# A helical minibinder against a class IV aminotransferase

The starting design is a 67-residue minibinder that lays two helices across a mostly helical surface of its target, a class IV aminotransferase from Lachnospiraceae.

Target: MFIPDEGYYFGLGAFETIAVENGFPQFLPQHYKRLLLALKFLNLNIDFSEIEEKVNMTLAQKEMQEGRKVLKITVSEENIFVTTRTNTYQKEDYEKGFATAISNVRRNETSPFTYHKTLNYGDCIMEKRRAKEMGIQEPIFLNTRGEIAEGATTNVFFVKDEEIVAPPLSCGMLPGIIREYLYDAYTIKEQIILPEDIGEFDEMFLTNSLLGIMPVARLGIHAFSGMNIGRKLLQELSNSQCGFC

Starting design: DEPDQTDLEILMRAYRADIAQLERFLAEAEDAGDEPVARTLRLRIRFLQSLLAETERNYRRVVRAAQ

Predicted complex (target, then binder):
């Protein structure tokens, strides 16, 4: 039963969304690490073994054993919820690539909240809804200095001459788990990227734990010429997520 | 702001469980001769082993400092 607390009143809670592929949670230890760091940032004294128990019980459910599912952990001082849903990203989206646009809302790189996955998330949700009404699948935020930072629910990457390029974390973004995977598996060049620099890049792609790696067809009016690198990275990630079964 | 002893114990347990599961998948991929899957699983296992080793070093540091 929900208990009104500071998570409800002030957004002082944390959450994680975990891909579950045919019963197997993806990057679970990394999700736990990020959640633990968020809880420590918020000074929430949560018995993490209770979270682990609820996650294990939920993963054991029959409906979680097949297909592409999502497990969501939501935690505040008085509440621990583990909920599930079906993963809704479609094959056709990956074939076409996302349409994106720069939002008028800025990420605040000076706020510690920008770097944790907290319930202070209303700007992201509202901007994503507004963007959808305009035919945009992901709004892209600049930080307070006008530098490209992240999408509403994604990290951003670019490709120039087959080199993978990303804004540094100091631009103001959630440290994404797929981003961490890419930094480990590949060479990533870090670069501050301005909107006027977009024409220098051959590809753009987005990452998060649910979509994996999503090619971008355009940012605003700029159409990218390629998606080959993003699609290769998605294929390699997919090899690692599926196990033999 | 930095993981404490209990946090590090939780993370080490989670890394070990994930490695064990991926090792089972790797064995299945190798038995099936599915080299693209096996290669990717080896990459992920090595990454997790590196994360685990780092976490174990931090754990030993924290435990020693508490003495």
């Amino acid at each position: 039963m929900f208990i009104p607390d500071e998570g409800y009143y002030f957004g002082l809670g944390a959450f994680e969304t975990i891909a579950v592929e045919n019963g197997f949670p993806q990057f679970l230890p990394q999700h736990y690490k990020r959640l633990l760091l968020a809880l420590k940032f918020l000074n929430l004294n949560i018995d993490f073994s209770e979270i682990e128990e609820k996650v294990n019980m939920t993963l054991a459910q029959k409906e979680m054993q097949e297909g592409r599912k999502v497990l969501k952990i939501t935690v505040s001082e008085e509440n621990i919820f583990v909920t599930t849903r079906t993963n809704t990203y479609q094959k056709e989206d990956y074939e076409k690539g996302f349409a994106t646009a720069i939002s008028n809302v800025r990420r605040n790189e000076t706020s510690p909240f920008t770097y944790h996955k907290t319930l202070n998330y209303g700007d992201c949700i509202m901007e994503k809804r507004r963007a959808k009404e305009m035919g945009i699948q992901e709004p892209i935020f600049l930080n307070t200095r006008g530098e490209i930072a992240e999408g509403a629910t994604t990290n951003v990457f670019f490709v120039k001459d087959e080199e993978i390029v990303a804004p540094p974390l100091s631009c103001g973004m959630l440290p994404g788990i797929i981003r961490e995977y890419l930094y480990d598996a590949y060479t990533i060049k870090e670069q501050i990227i301005l909107p006027e620099d977009i024409g220098e890049f051959d590809e753009m792609f987005l990452t998060n734990s649910l979509l994996g790696i999503m090619p971008v067809a355009r940012l605003g009016i700029h159409a990218f010429s390629g998606m080959n690198i993003g699609r290769k990275l998605l294929q390699e990630l997919s090899n690692s997520q599926c196990g033999f079964c | 702001d930095e993981p404490d002893q209990t946090d590090l114990e939780i993370l080490m347990r989670a890394y070990r469980a994930d490695i064990a599961q991926l090792e089972r998948f790797l064995a299945e991929a190798e038995d099936a001769g599915d080299e693209p899957v096996a290669r990717t699983l080896r990459l992920r296992i090595r990454f997790l082993q590196s994360l685990l080793a780092e976490t174990e070093r931090n754990y030993r540091r924290v435990v020693r400092a508490a003495q």

Binder helix 1 runs from target Lys40 past Pro29 to Phe24, while helix 2 meets target Gln26, Phe27 and the helices bearing Glu180 and Ser240. All structures and outcomes here come from comparing predicted interfaces, not from measurement. Each variant is compared with its parent, the best design so far, and mutations always refer to the binder.

## The middle of the interface

What does p.Arg44Ser do in helix 2? Predicted affinity decreases sharply. Serine keeps a hydrogen bond to the backbone of target Ser240 but loses arginine's bond to Gln26 and its packing against Phe27, probably for lack of reach.

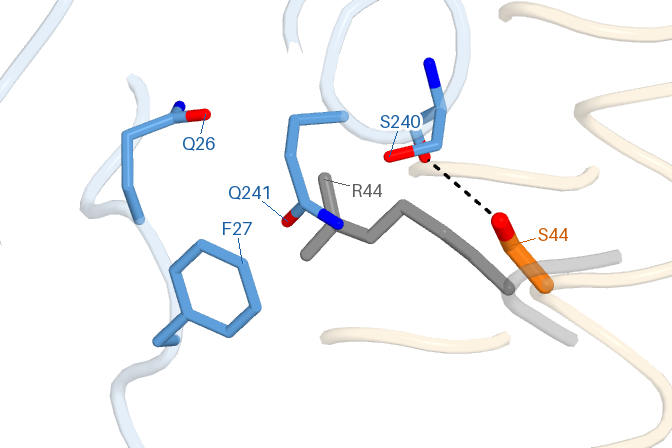
The p.Arg44Ser site, with the old side chain gray, the new one orange, and target Gln26, Phe27, Ser240 and Gln241 blue. Dashes in these pictures mark polar contacts in a single prediction; some don't hold up in repeat predictions, and the text doesn't count them.

How do p.Asp18Trp and p.Ala29Trp fare together in helix 1? This variant is expected to be a much weaker binder. Trp18 adds target Phe24, Pro25 and Leu28 to aspartate's contact with Pro29, while Trp29 loses alanine's faint touch on target Phe244. These contacts do not explain the drop, and neither mutation can be singled out.

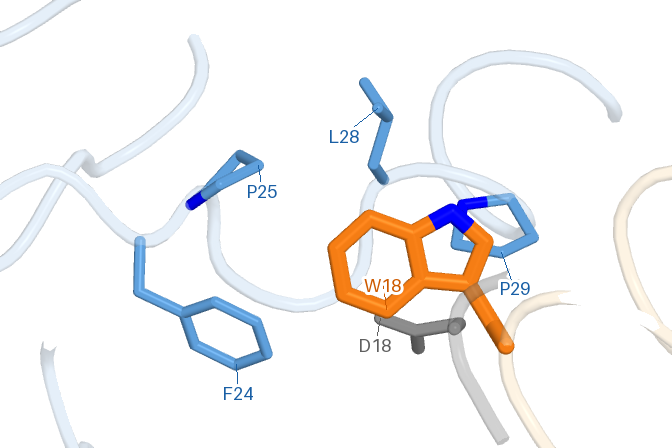
The p.Asp18Trp site with target Phe24, Pro25, Leu28 and Pro29.

What follows from reversing a charge with p.Arg44Asp? Predicted affinity is far lower, and the binder cannot be placed reliably. A short acid presumably cannot replace arginine's links to target Gln26, Phe27 and Ser240.

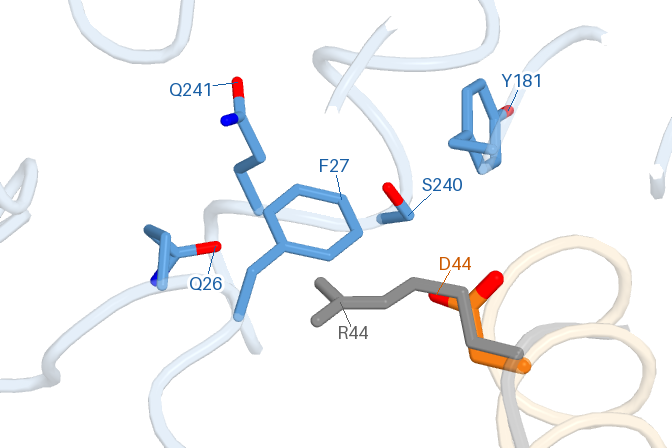
The p.Arg44Asp variant overlaid on the parent's pose, with target Gln26, Phe27 and Ser240.

How does helix 1 respond to p.Leu11Arg? The mutation is expected to reduce affinity greatly. Leucine nestles against target Tyr32, Lys33 and Leu36, whereas arginine leaves the pose uncertain. Its charge may be unwelcome among these nonpolar surfaces and beside a lysine.

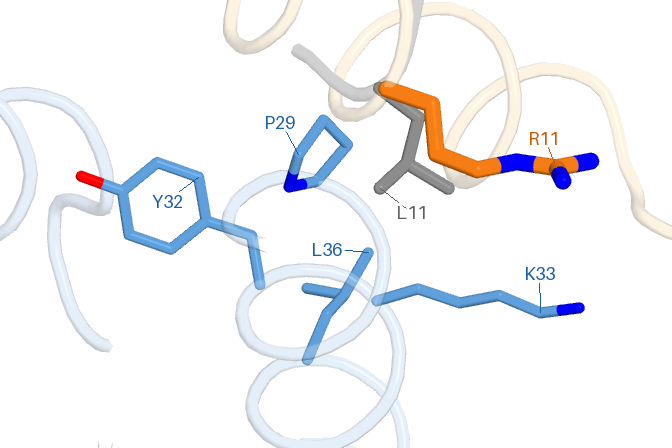
The p.Leu11Arg site with target Tyr32, Lys33 and Leu36.

## Along helix 2

What happens with p.Thr40Leu? Predicted affinity decreases steeply. Leucine keeps threonine's contacts with target Glu236 and Ser240 and adds Asn239, but binder Arg44 loses its bond to target Gln26. The extra bulk may shift the helix.

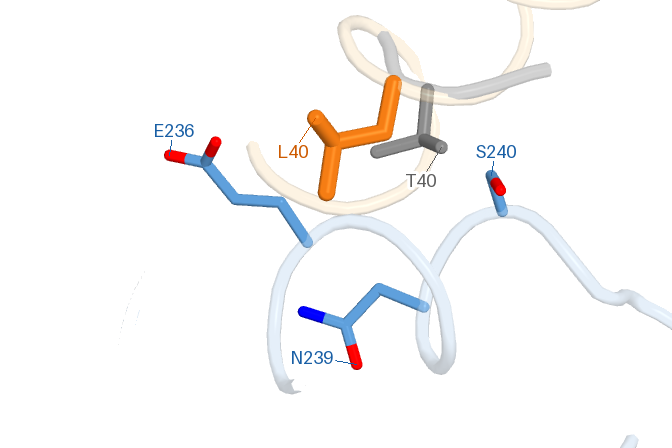
The p.Thr40Leu site with target Glu236, Asn239 and Ser240.

What comes of pairing p.Ala32Val with p.Leu51Lys? Predicted affinity is about the same, so neither is kept. Position 32 has no stable target contact either way, and Lys51 trades leucine's packing against target Gln30 for a salt bridge to Glu180.

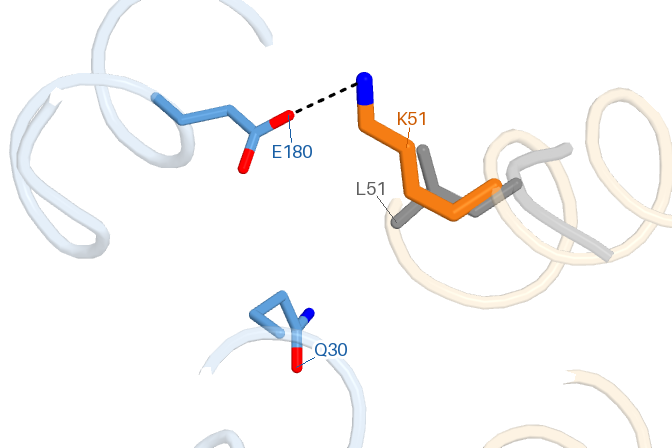
The p.Leu51Lys site with target Gln30 and Glu180.

What is the effect of p.Leu41Ala? Predicted affinity is lower. Leucine only grazes target Ser240, yet with alanine that touch disappears and binder Phe25 also leaves target Phe24. Leucine may help brace the binder's helices.

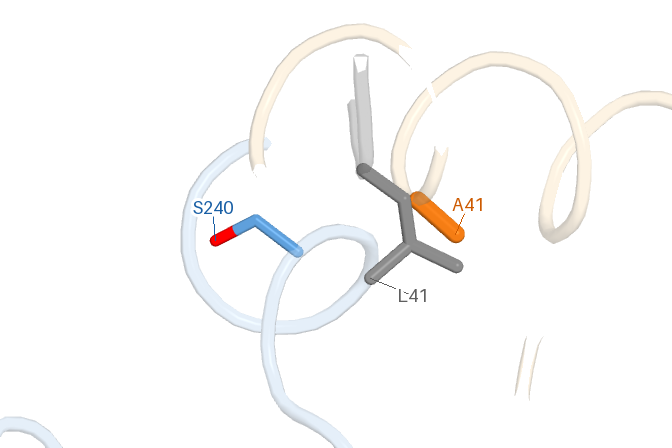
The p.Leu41Ala site with target Ser240.

## Around target Phe24 and Pro29

How does p.Phe25Asp fare? It is expected to reduce affinity. The ring's contact with target Phe24 goes, as do the links from binder Asp4 and Arg44 to target Lys40 and Gln26, respectively. A charge here may unsettle the wider interface.

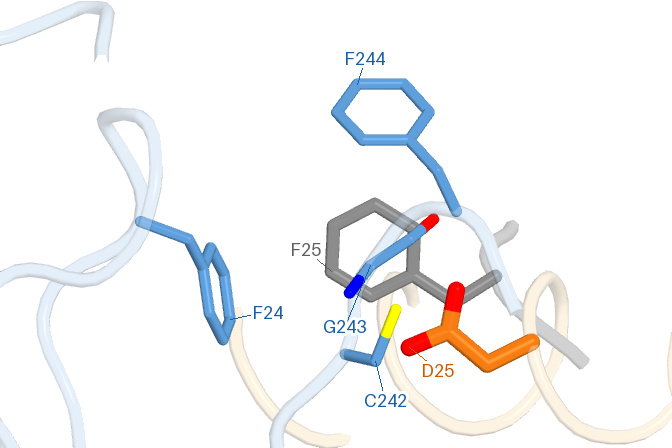
The p.Phe25Asp site with target Phe24, Cys242 and Phe244.

What about p.Ala14Glu? Predicted affinity is much lower, and no dependable pose emerges. Alanine sits against target Pro29, where there is probably little room for a longer, charged side chain.

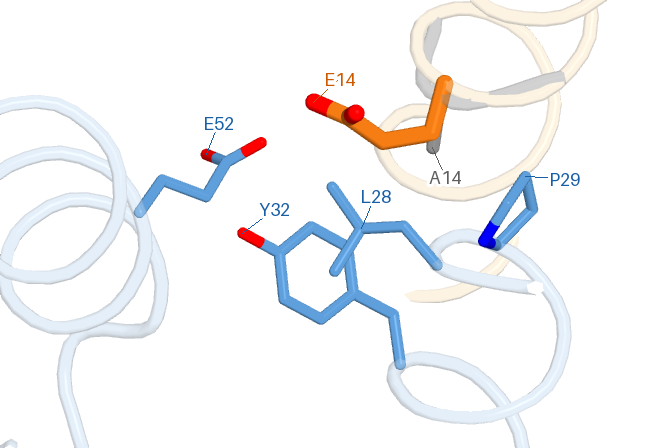
The p.Ala14Glu variant overlaid on the parent's pose, with target Leu28, Pro29, Tyr32 and Glu52.

Where does p.Phe25Ile leave the design? Predicted affinity is essentially unchanged, and the starting design remains the parent. Like aspartate, isoleucine loses contact with target Phe24, suggesting that hydrophobic character matters more here than that particular contact.

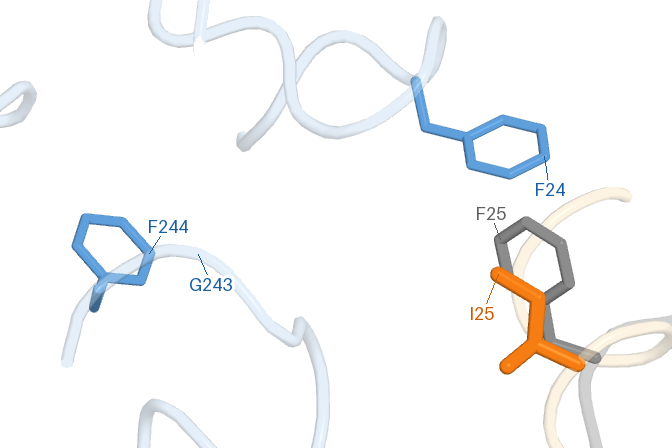
The p.Phe25Ile site with target Phe24, Gly243 and Phe244.

## Around target Gln30 and Tyr32

What does p.Leu51Asn bring? Predicted affinity increases, and this variant becomes the parent. Leucine packs against target Gln30, whereas asparagine only brushes Gln30 and Glu180. The benefit may be indirect: binder Tyr15 now reaches target Gln30, and binder Arg46 hydrogen-bonds to the backbone of target Asp184.

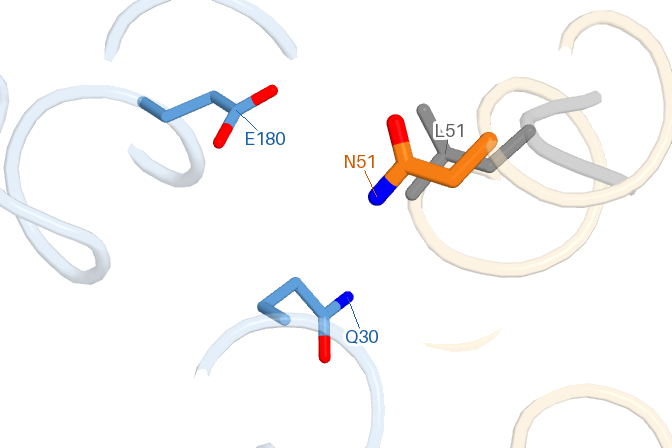
The p.Leu51Asn site with target Gln30 and Glu180.

How does this parent take p.Arg44Leu? A far weaker binder is expected. Arginine's hydrogen bonds to target Gln26 and Ser240 vanish, and the binder adopts a different pose, with leucine against target Tyr32 and Phe48. Together with the serine and aspartate results, this suggests that arginine's length and polar tip anchor the helix.

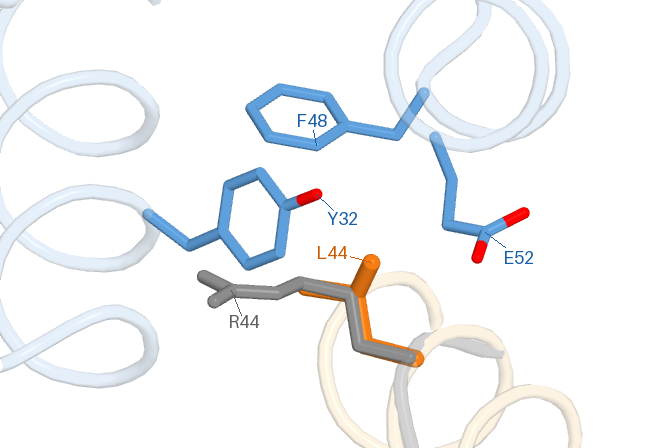
The p.Arg44Leu site with the parent overlaid on the variant's pose, beside target Tyr32, Phe48 and Glu52.

What changes with p.Leu11Ser? Predicted affinity decreases. Leucine rests against target Tyr32 and Lys33 in this parent, while serine merely skims Lys33 and Leu36. As with arginine, a polar side chain seems a poor substitute for hydrophobic packing.

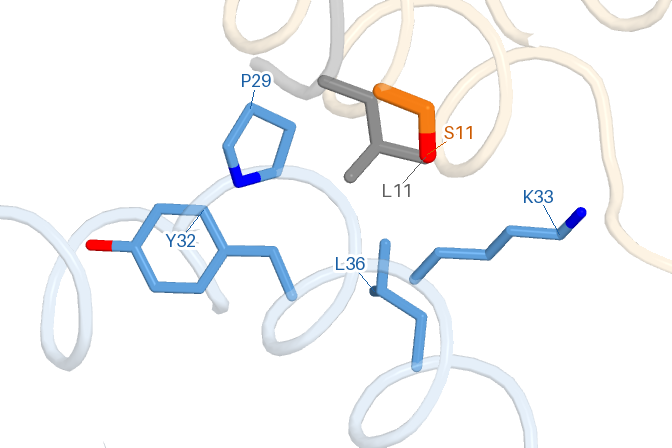
The p.Leu11Ser site with target Tyr32, Lys33 and Leu36.

## The target helices bearing Tyr181 and Glu236

What is the result of p.Thr40Ala? It is expected to enhance affinity and is carried forward. Alanine keeps target Glu236 and Ser240 and adds Asn239, while binder Leu43 gains contact with target Glu236. Leucine at position 40 touches the same residues with the opposite outcome, so small size probably lets the helix settle closer.

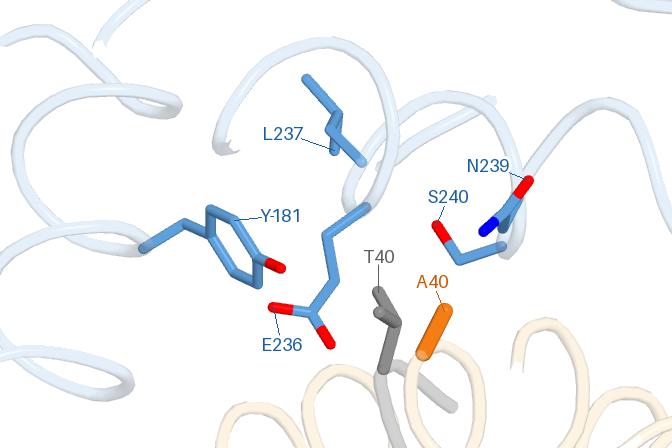
The p.Thr40Ala site with target Glu236, Asn239 and Ser240.

Does p.Phe47Tyr make a difference? Predicted affinity holds about level, and the parent stays. Both rings lie against target Phe27, Gln30, Glu180, Tyr181 and Asp184, so the hydroxyl appears to add little.

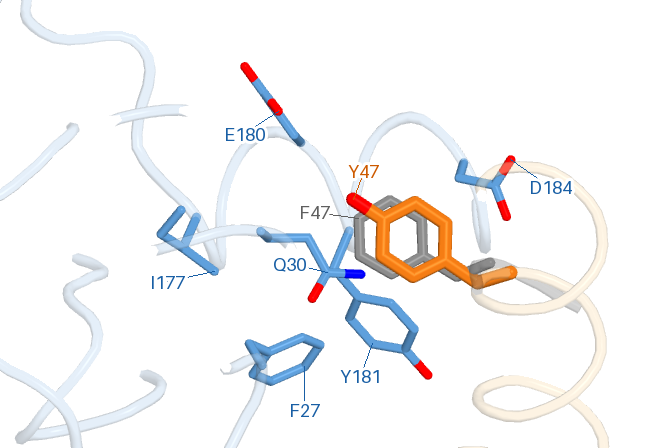
The p.Phe47Tyr site with target Phe27, Gln30, Glu180, Tyr181 and Asp184.

## The binder's N-terminal loop and helix 2

How do p.Pro3Leu and p.Leu48Asp act together? Predicted affinity is higher, and both join the parent. In the loop, Leu3 adds target Leu36 to proline's contact with Leu37. Asp48 hydrogen-bonds to target Gln30, which leucine scarcely reaches. The added packing, the polar bond or both could be responsible.

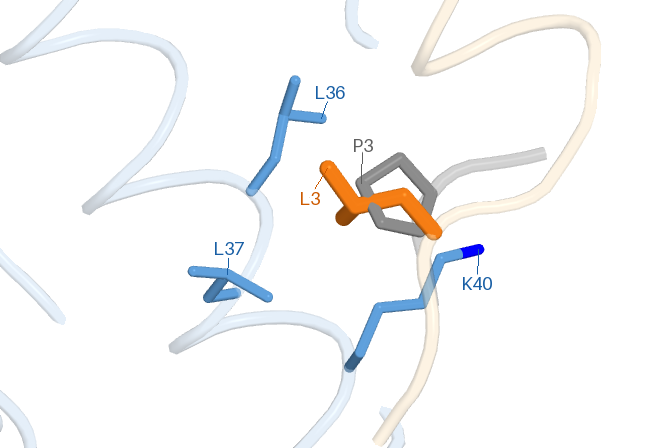
The p.Pro3Leu site with target Leu36, Leu37 and Lys40.

What about p.Leu43Phe with p.Asp48Ser? Predicted affinity hardly moves, so neither is adopted. Phe43 adds target Tyr181 to leucine's contacts with Ala185 and Glu236, and Ser48 preserves the bond to target Gln30. That bond may matter more than the charge, although the two mutations could offset each other.

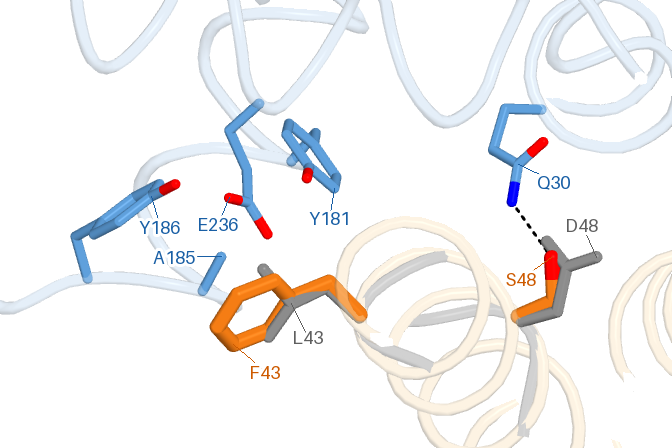
The p.Leu43Phe and p.Asp48Ser sites with target Gln30, Tyr181, Ala185 and Glu236.

## The whole interface

The best design carries p.Pro3Leu, p.Thr40Ala, p.Leu48Asp and p.Leu51Asn. Its interface is confidently modelled, and it is expected to be a much stronger binder than the start.

Final design: DELDQTDLEILMRAYRADIAQLERFLAEAEDAGDEPVARALRLRIRFDQSNLAETERNYRRVVRAAQ

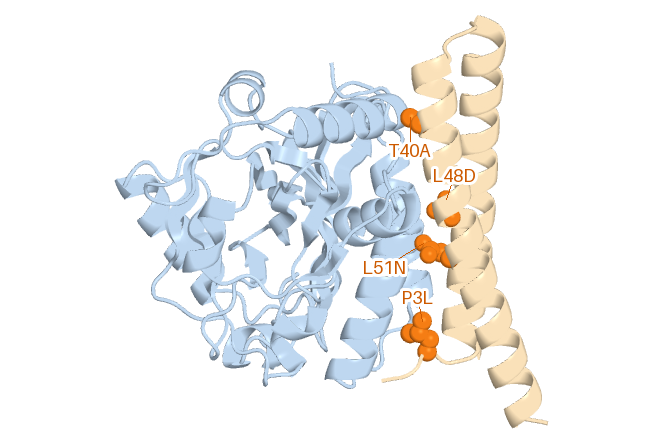
The final complex, with the target pale blue, the binder pale orange and side chains that differ from the start as orange spheres.

On binder helix 2, the predictions favor Arg44 spanning target Gln26 and Ser240, a small residue at 40, leucine at 41 and asparagine at 51, with either phenylalanine or tyrosine at 47. On helix 1, they favor Leu11 against target Tyr32, Lys33 and Leu36, a compact Ala14 against target Pro29, and a hydrophobic side chain at binder position 25. Leucine at binder position 3 and a hydrogen-bond partner for target Gln30 at 48 are supported as a pair.

The predictions argue against replacing binder Arg44, adding bulk at 40, making 11 polar, placing an acid at 14 or 25, or combining tryptophans at 18 and 29. Touching more of this target seems to count for less than matching the size and chemistry of each site.